Designing a nanobody against an archaeal PadR family regulator

The site on this archaeal PadR family transcriptional regulator is largely helical and chemically mixed, with tyrosines, valines and an isoleucine lying among serines and lysines. A binder has to cover the greasy parts while leaving the polar groups either a partner or access to water. All structures and outcomes here are model predictions, and none has been measured.

Target sequence: MFNEGKEKPLRRLKRKTTVENLWIYILKLLSEKPMYAYQLNRDIRDRFGFEIGSVSAYIVLYKLKNSGYVDIEWRNEGRPRKYYRITGSGRRLLKEGRAYMKKLIKMLE

Starting nanobody: QVQLVESGGGLVQAGGSLRLSCAASGITSVVIAMAWYRQDPGKQRALVARIFINGDTEYDDSVKGRFTISRDNAKNTVHLQMNSLKPEDTAVYYCNAVDLDTGADYWGQGTQVTVSS

The predicted pose of the binder on its target:
Amino acid sequence: MFNEGKEKPLRRLKRKTTVENLWIYILKLLSEKPMYAYQLNRDIRDRFGFEIGSVSAYIVLYKLKNSGYVDIEWRNEGRPRKYYRITGSGRRLLKEGRAYMKKLIKMLE
Amino acid sequence: QVQLVESGGGLVQAGGSLRLSCAASGITSVVIAMAWYRQDPGKQRALVARIFINGDTEYDDSVKGRFTISRDNAKNTVHLQMNSLKPEDTAVYYCNAVDLDTGADYWGQGTQVTVSS
Repeated sequence: MFNEGKEKPLRRLKRKTTVENLWIYILKLLSEKPMYAYQLNRDIRDRFGFEIGSVSAYIVLYKLKNSGYVDIEWRNEGRPRKYYRITGSGRRLLKEGRAYMKKLIKMLE
Repeated sequence: QVQLVESGGGLVQAGGSLRLSCAASGITSVVIAMAWYRQDPGKQRALVARIFINGDTEYDDSVKGRFTISRDNAKNTVHLQMNSLKPEDTAVYYCNAVDLDTGADYWGQGTQVTVSS
């Protein structure tokens, strides 16, 4: 197995394309349904296979909300609950991010 | 220079209450989260409660319903209202703040909470 911890550059690439660009994974999850913030850590791990801290998820959500890519939807499910949901601008950013990643892969082919 | 100053610790009888307070100064960006951790002798620090700038909270299961965390975003202060205290709540409690821009953690010096039976 060439990936058994032999390359510092590959480990760095993985970190730079996952935890350090967490926004695209959060937008992907939110594009499928509105979600509670506190469960994002589990969903990221289960869906995309990497770990994040709860504070990291909130940092990214806060920045995304301030930039207009997500907003808050209140739902009454026995008590008021705050959900984060993707906006139209957020969906456009997700599409642009995916297109950019595809472009990079093509350029390396 | 970042400073976190805790207050409100002390000795209290079981069933009593304490209110911990912490003020963070010198942080130039948004404080995305503030928290209280506890440390038992010979153990690592463990999260007790956290509150995010948007008001969301996290609690350790052992303190749910008894402790309430709150913050004043403008003053960068955090409080922990500790009700129905038990001897097992005895520990040094540390204030924590996280800088939004860098993700850096800042810690206070700790305040002793002692609950006698």

Numbering runs sequentially along each chain and follows no antibody scheme. At the start, the binder's Ile32, in CDR1, rests on target Tyr58, Ile59 and Tyr62. CDR2 reaches from the target's Ser54 and Val55 to Tyr62, and across to Lys82 and Tyr84 on the strands. CDR3 meets target Val55, Ile59, Tyr62 and Lys63. Every swap is made in the binder and judged against the current lead, initially this starting design.

Trial 1. Val30→Thr/Ile53→Val/Gly103→Arg is expected to enhance affinity. In CDR1, Val30 only grazes target Tyr62, whereas threonine, similar in shape but carrying a hydroxyl, packs against it and forms a hydrogen bond. Position 53 in CDR2 still touches that tyrosine. In CDR3, arginine lies against target Ile59, which glycine hardly reaches, although it brings positive charge near target Lys63. No single swap can take the credit, and all three enter the current lead.

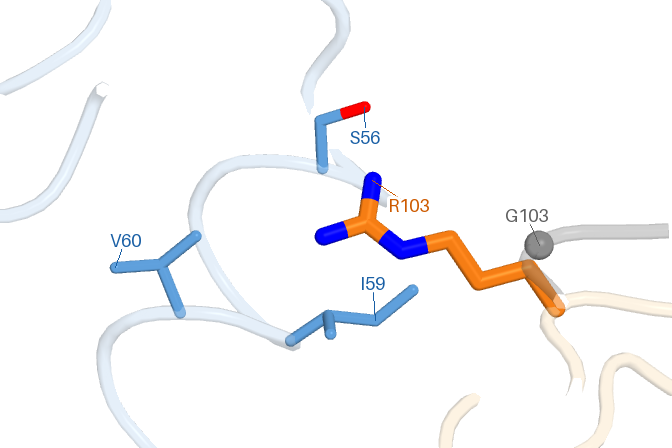
Gly103→Arg beside target Ser56, Ile59 and Val60, with the old residue gray, the new one orange and the target blue. Dashes in these pictures mark polar contacts in a single prediction; only those that persist from model to model count as bonds in the text.

Trial 2. Leu100→Met, in CDR3, gives a predicted loss. Leucine covers target Ile59, Tyr62 and Lys63, while methionine sits against Val55 and Tyr58 instead. The flexible, unbranched chain may be abandoning a useful patch for one that other binder residues already cover. Leucine stays.

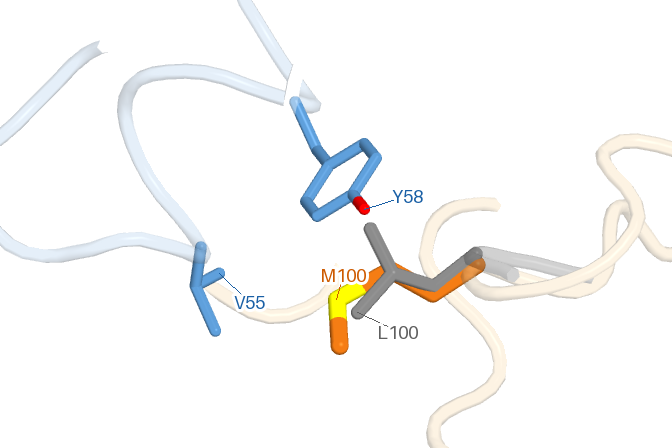
Leu100→Met near target Val55 and Tyr58, with the old binder laid onto the new pose.

Trial 3. For Leu100→Ala, the predicted effect is positive. Of leucine's three target partners, alanine keeps only Tyr62, and the binder's Val53 also loses touch with that ring. These thinner contacts do not explain the gain. Ala100 joins the current lead.

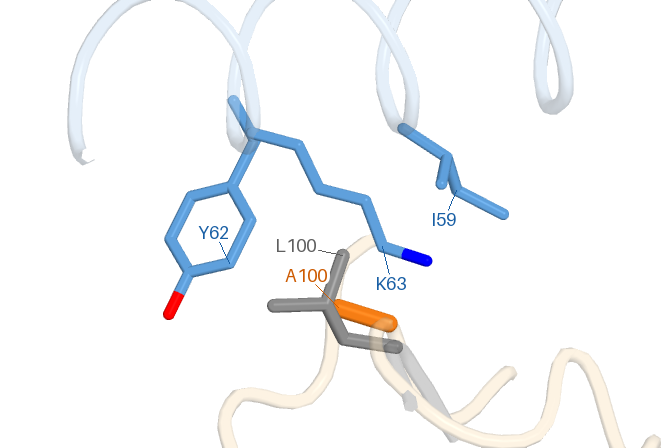
Leu100→Ala with target Ile59, Tyr62 and Lys63.

Trial 4. Asp56→Arg, in CDR2, is expected to reduce affinity sharply. Aspartate packs against target Tyr58 and hydrogen-bonds to it; with arginine, the model cannot place the binder reliably. A short acceptor has become a long, positive donor, which probably cannot reproduce that pairing. The swap is dropped.

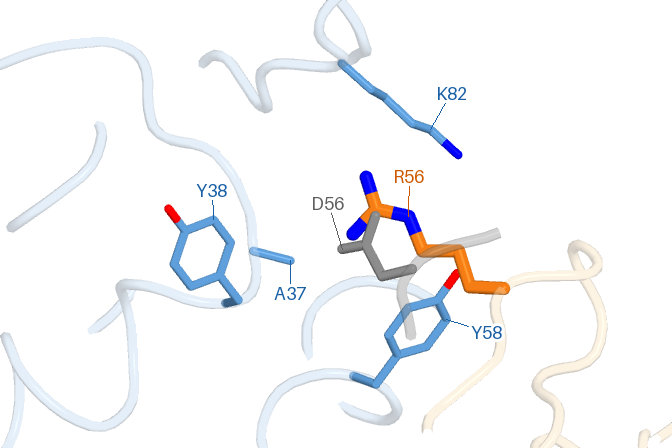
Asp56→Arg among target Ala37, Tyr38, Tyr58 and Lys82.

Trial 5. Asp105→Asn brings a predicted gain. Neither residue at this CDR3 position holds a lasting contact with the target, so direct contacts offer no explanation. Removing the negative charge might influence how the loop sits, but that is conjecture. Asn105 is carried forward.

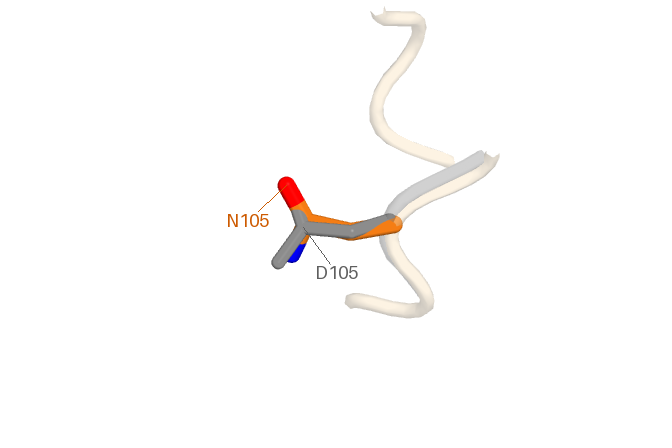
Asp105→Asn, with no target residue near enough to draw.

Trial 6. With Asp56→Ser, the predicted effect is strongly negative. Aspartate's hold on target Tyr58 gives way to an uncertain binding arrangement. Serine is small and can hydrogen-bond, but it may lack the reach or the charge needed here. The current lead keeps aspartate.

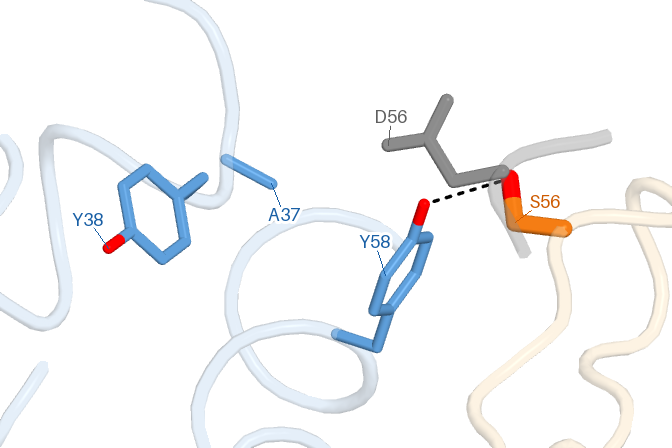
Asp56→Ser near target Ala37, Tyr38 and Tyr58.

Trial 7. Ala100→His produces a large predicted loss. Alanine rests on target Tyr62, but the histidine variant has no dependable placement. Since leucine can be accommodated here, bulk alone is an unlikely cause; a rigid, polar ring may be a poor match for this largely nonpolar patch. Alanine remains.

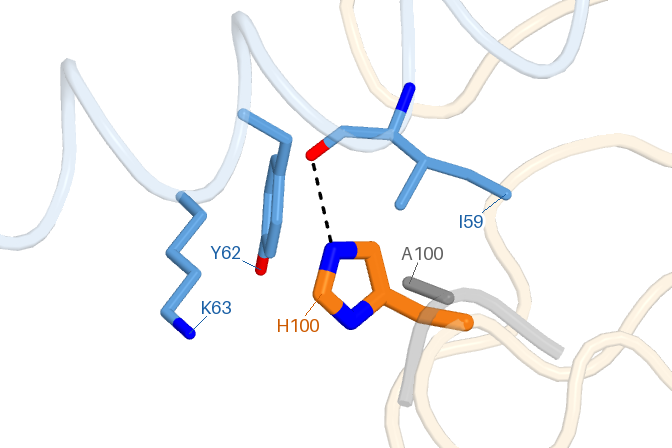
Ala100→His beside target Ile59, Tyr62 and Lys63.

Trial 8. Arg103→Glu is expected to reduce affinity. In the current lead, arginine packs on target Ile59 and now also hydrogen-bonds to target Ser56. Glutamate keeps the Ile59 contact and makes a salt bridge with target Lys63, but the Ser56 bond is gone and the binder shifts. The attractive charge pair apparently does not make up for those changes, and arginine is retained.

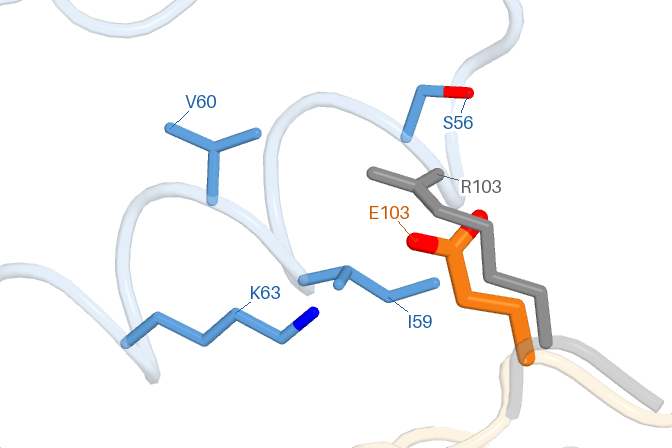
Arg103→Glu with target Ser56, Ile59, Val60 and Lys63.

Trial 9. Phe52→Tyr, in CDR2, leaves predicted affinity about the same. Phenylalanine lies against target Ser54, Val55 and Tyr58. Tyrosine preserves the last two contacts and hydrogen-bonds to Ser54. The new bond may merely repay the cost of taking a hydroxyl out of water. The current lead keeps Phe52.

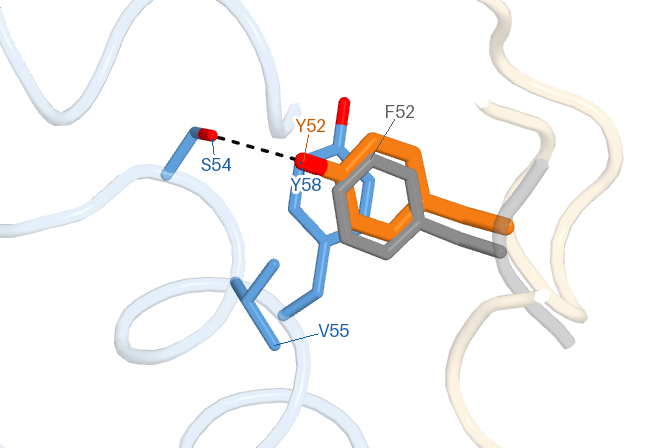
Phe52→Tyr against target Ser54, Val55 and Tyr58.

Trial 10. Arg103→His leads to a steep predicted loss. Arginine touches both Ser56 and Ile59 of the target, whereas histidine leaves the model unsure where the binder sits. Shorter and mostly uncharged, it probably cannot stand in for arginine's long chain and positive tip. It is set aside.

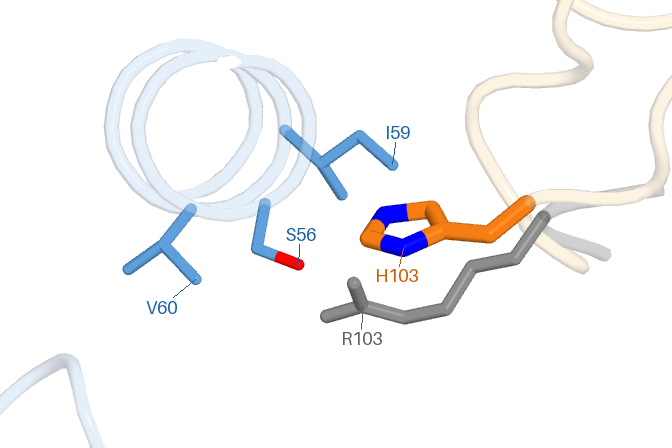
Arg103→His near target Ser56, Ile59 and Val60, with the variant laid onto the earlier design's pose.

Trial 11. Phe52→Leu/Asn54→Leu/Asp56→Val has a strongly negative predicted effect. All three original CDR2 residues pack on target Tyr58, with Asp56 also hydrogen-bonding to it and Asn54 to target Tyr84. The aliphatic replacements remove an aromatic ring and both polar groups, and no reliable complex emerges. The blame cannot be divided among them, and none is kept.

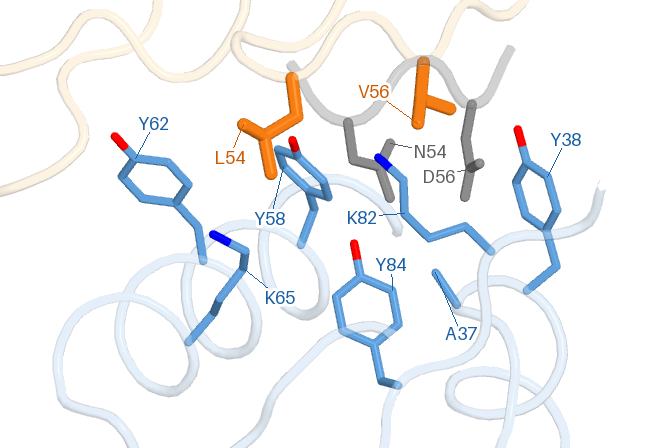
Asn54→Leu and Asp56→Val amid target Ala37, Tyr38, Tyr58, Tyr62, Lys65, Lys82 and Tyr84.

Trial 12. Asp56→Asn is expected to reduce affinity greatly. Asparagine nearly matches the size and shape of the aspartate that engages target Tyr58, yet the binder's position again becomes uncertain. Together with the arginine and serine results, this suggests that the carboxylate itself matters, perhaps as a stronger acceptor for the tyrosine hydroxyl. Asp56 stays.

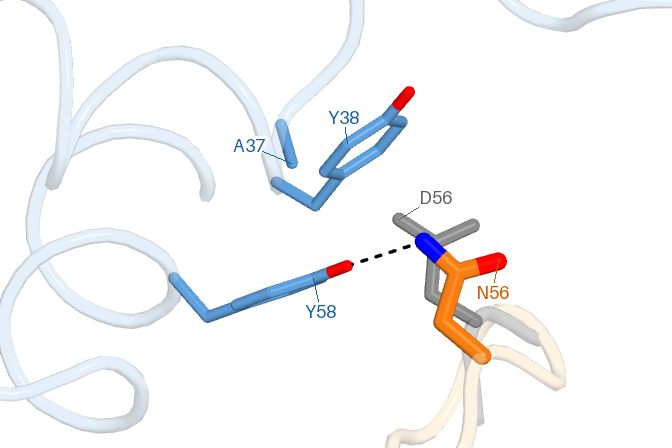
Asp56→Asn beside target Ala37, Tyr38 and Tyr58.

Trial 13. For Arg103→Ile, the predicted loss is large. Isoleucine still packs on target Ile59 but has nothing with which to hydrogen-bond to target Ser56. Nonpolar contact alone seems insufficient at this position, so the current lead is unchanged.

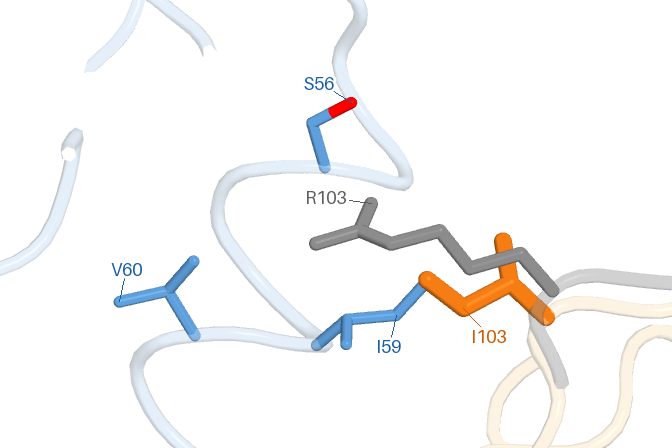
Arg103→Ile with target Ser56, Ile59 and Val60.

Trial 14. Arg50→Gly, in CDR2, is expected to reduce affinity severely. Arginine lies against target Val55, and without its side chain the model finds no convincing way to seat the binder. Glycine gives up that packing and may also loosen the backbone leading into the loop. Arg50 is kept.

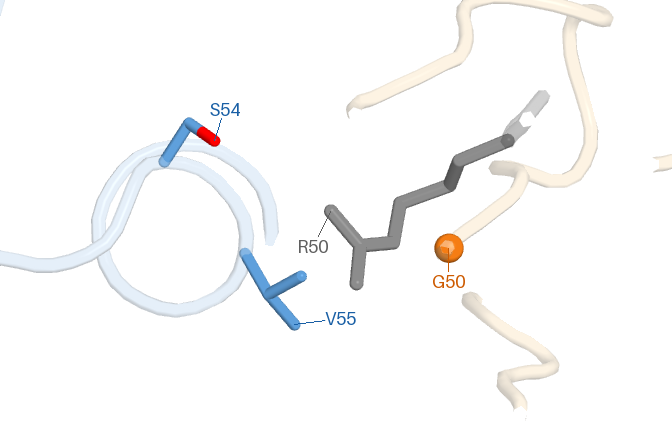
Arg50→Gly near target Ser54 and Val55.

Trial 15. Ala100→Leu yields a predicted gain. Leucine adds target Ile59 to alanine's contact with Tyr62. Elsewhere in the binder, Val53 returns to target Tyr62 and the Asp101 backbone hydrogen-bonds to target Lys63, while Thr30 lets go of Tyr62 and Asn54 stops packing on target Tyr58. This reverses trial 3, although both directions are predicted gains. The only sequence difference is Asn105, so the preference may depend on the rest of the loop, or may partly reflect variability in the predictions. Leu100 enters the current lead.

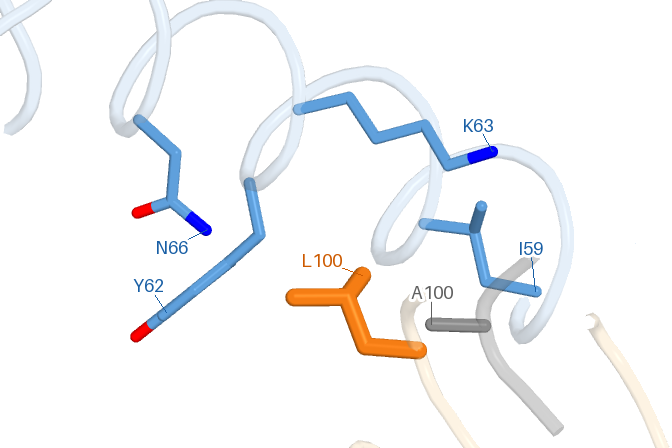
Ala100→Leu among target Ile59, Tyr62, Lys63 and Asn66.

Trial 16. With Arg103→Tyr, the predicted effect is heavily negative. Arginine here packs on target Ile59 near the like charge of Lys63; tyrosine keeps the packing and hydrogen-bonds to that lysine. However, binder Asn54 trades its bond to target Tyr84 for packing on Tyr58, and binder Asp101 loses its backbone bond to Lys63. The local improvement may come at the expense of the wider fit. Because arginine is favored even without its Ser56 bond, that bond cannot be its whole advantage. Arg103 remains.

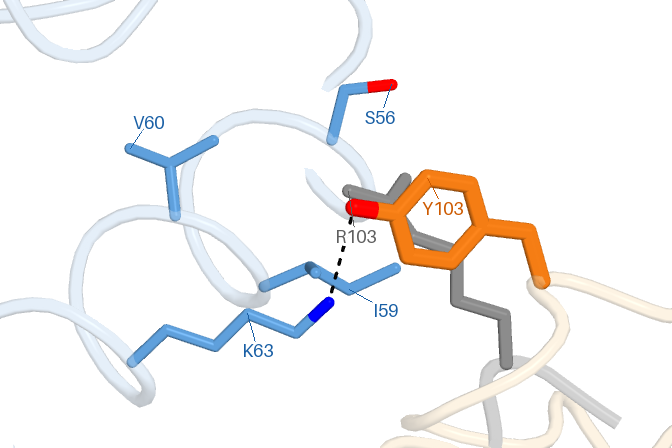
Arg103→Tyr beside target Ser56, Ile59, Val60 and Lys63.

The best design overall comes from trial 15 and carries Val30→Thr/Ile53→Val/Gly103→Arg/Asp105→Asn. Its interface is modelled with confidence, and its predicted affinity is far better than that of the start.

Final nanobody: QVQLVESGGGLVQAGGSLRLSCAASGITSTVIAMAWYRQDPGKQRALVARIFVNGDTEYDDSVKGRFTISRDNAKNTVHLQMNSLKPEDTAVYYCNAVDLDTRANYWGQGTQVTVSS

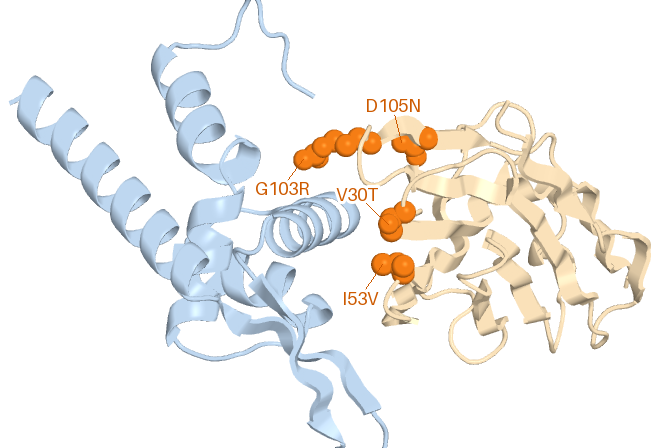
The whole final complex, with the target pale blue, the binder pale orange and the side chains that differ from the start as orange spheres.

The predictions favor a binder that covers the target's Val55, Tyr58, Ile59 and Tyr62 and adds well-placed hydrogen bonds around them. On the binder, Ile32, Val53 and Val98 supply nonpolar packing, together with Arg50 against target Val55 and an aromatic ring, phenylalanine or tyrosine, at 52. The clearest polar preference is for Asp56 facing target Tyr58, where even asparagine is strongly disfavored. Binder Asn54, Glu58 and the Asp101 backbone bond to target Tyr84, Ser54 and Lys63 respectively, though their individual worth is untested.

In CDR3, the predictions favor leucine or alanine at 100, with leucine ahead once the neutral Asn105 is present, and the long, positive arginine at 103 over target Ile59. They argue against methionine or histidine at 100, glycine at 50 and making positions 52, 54 and 56 all aliphatic. They also argue against giving up Arg103 for glutamate, histidine, isoleucine or tyrosine, even when the replacement offers a salt bridge or hydrogen bond to target Lys63.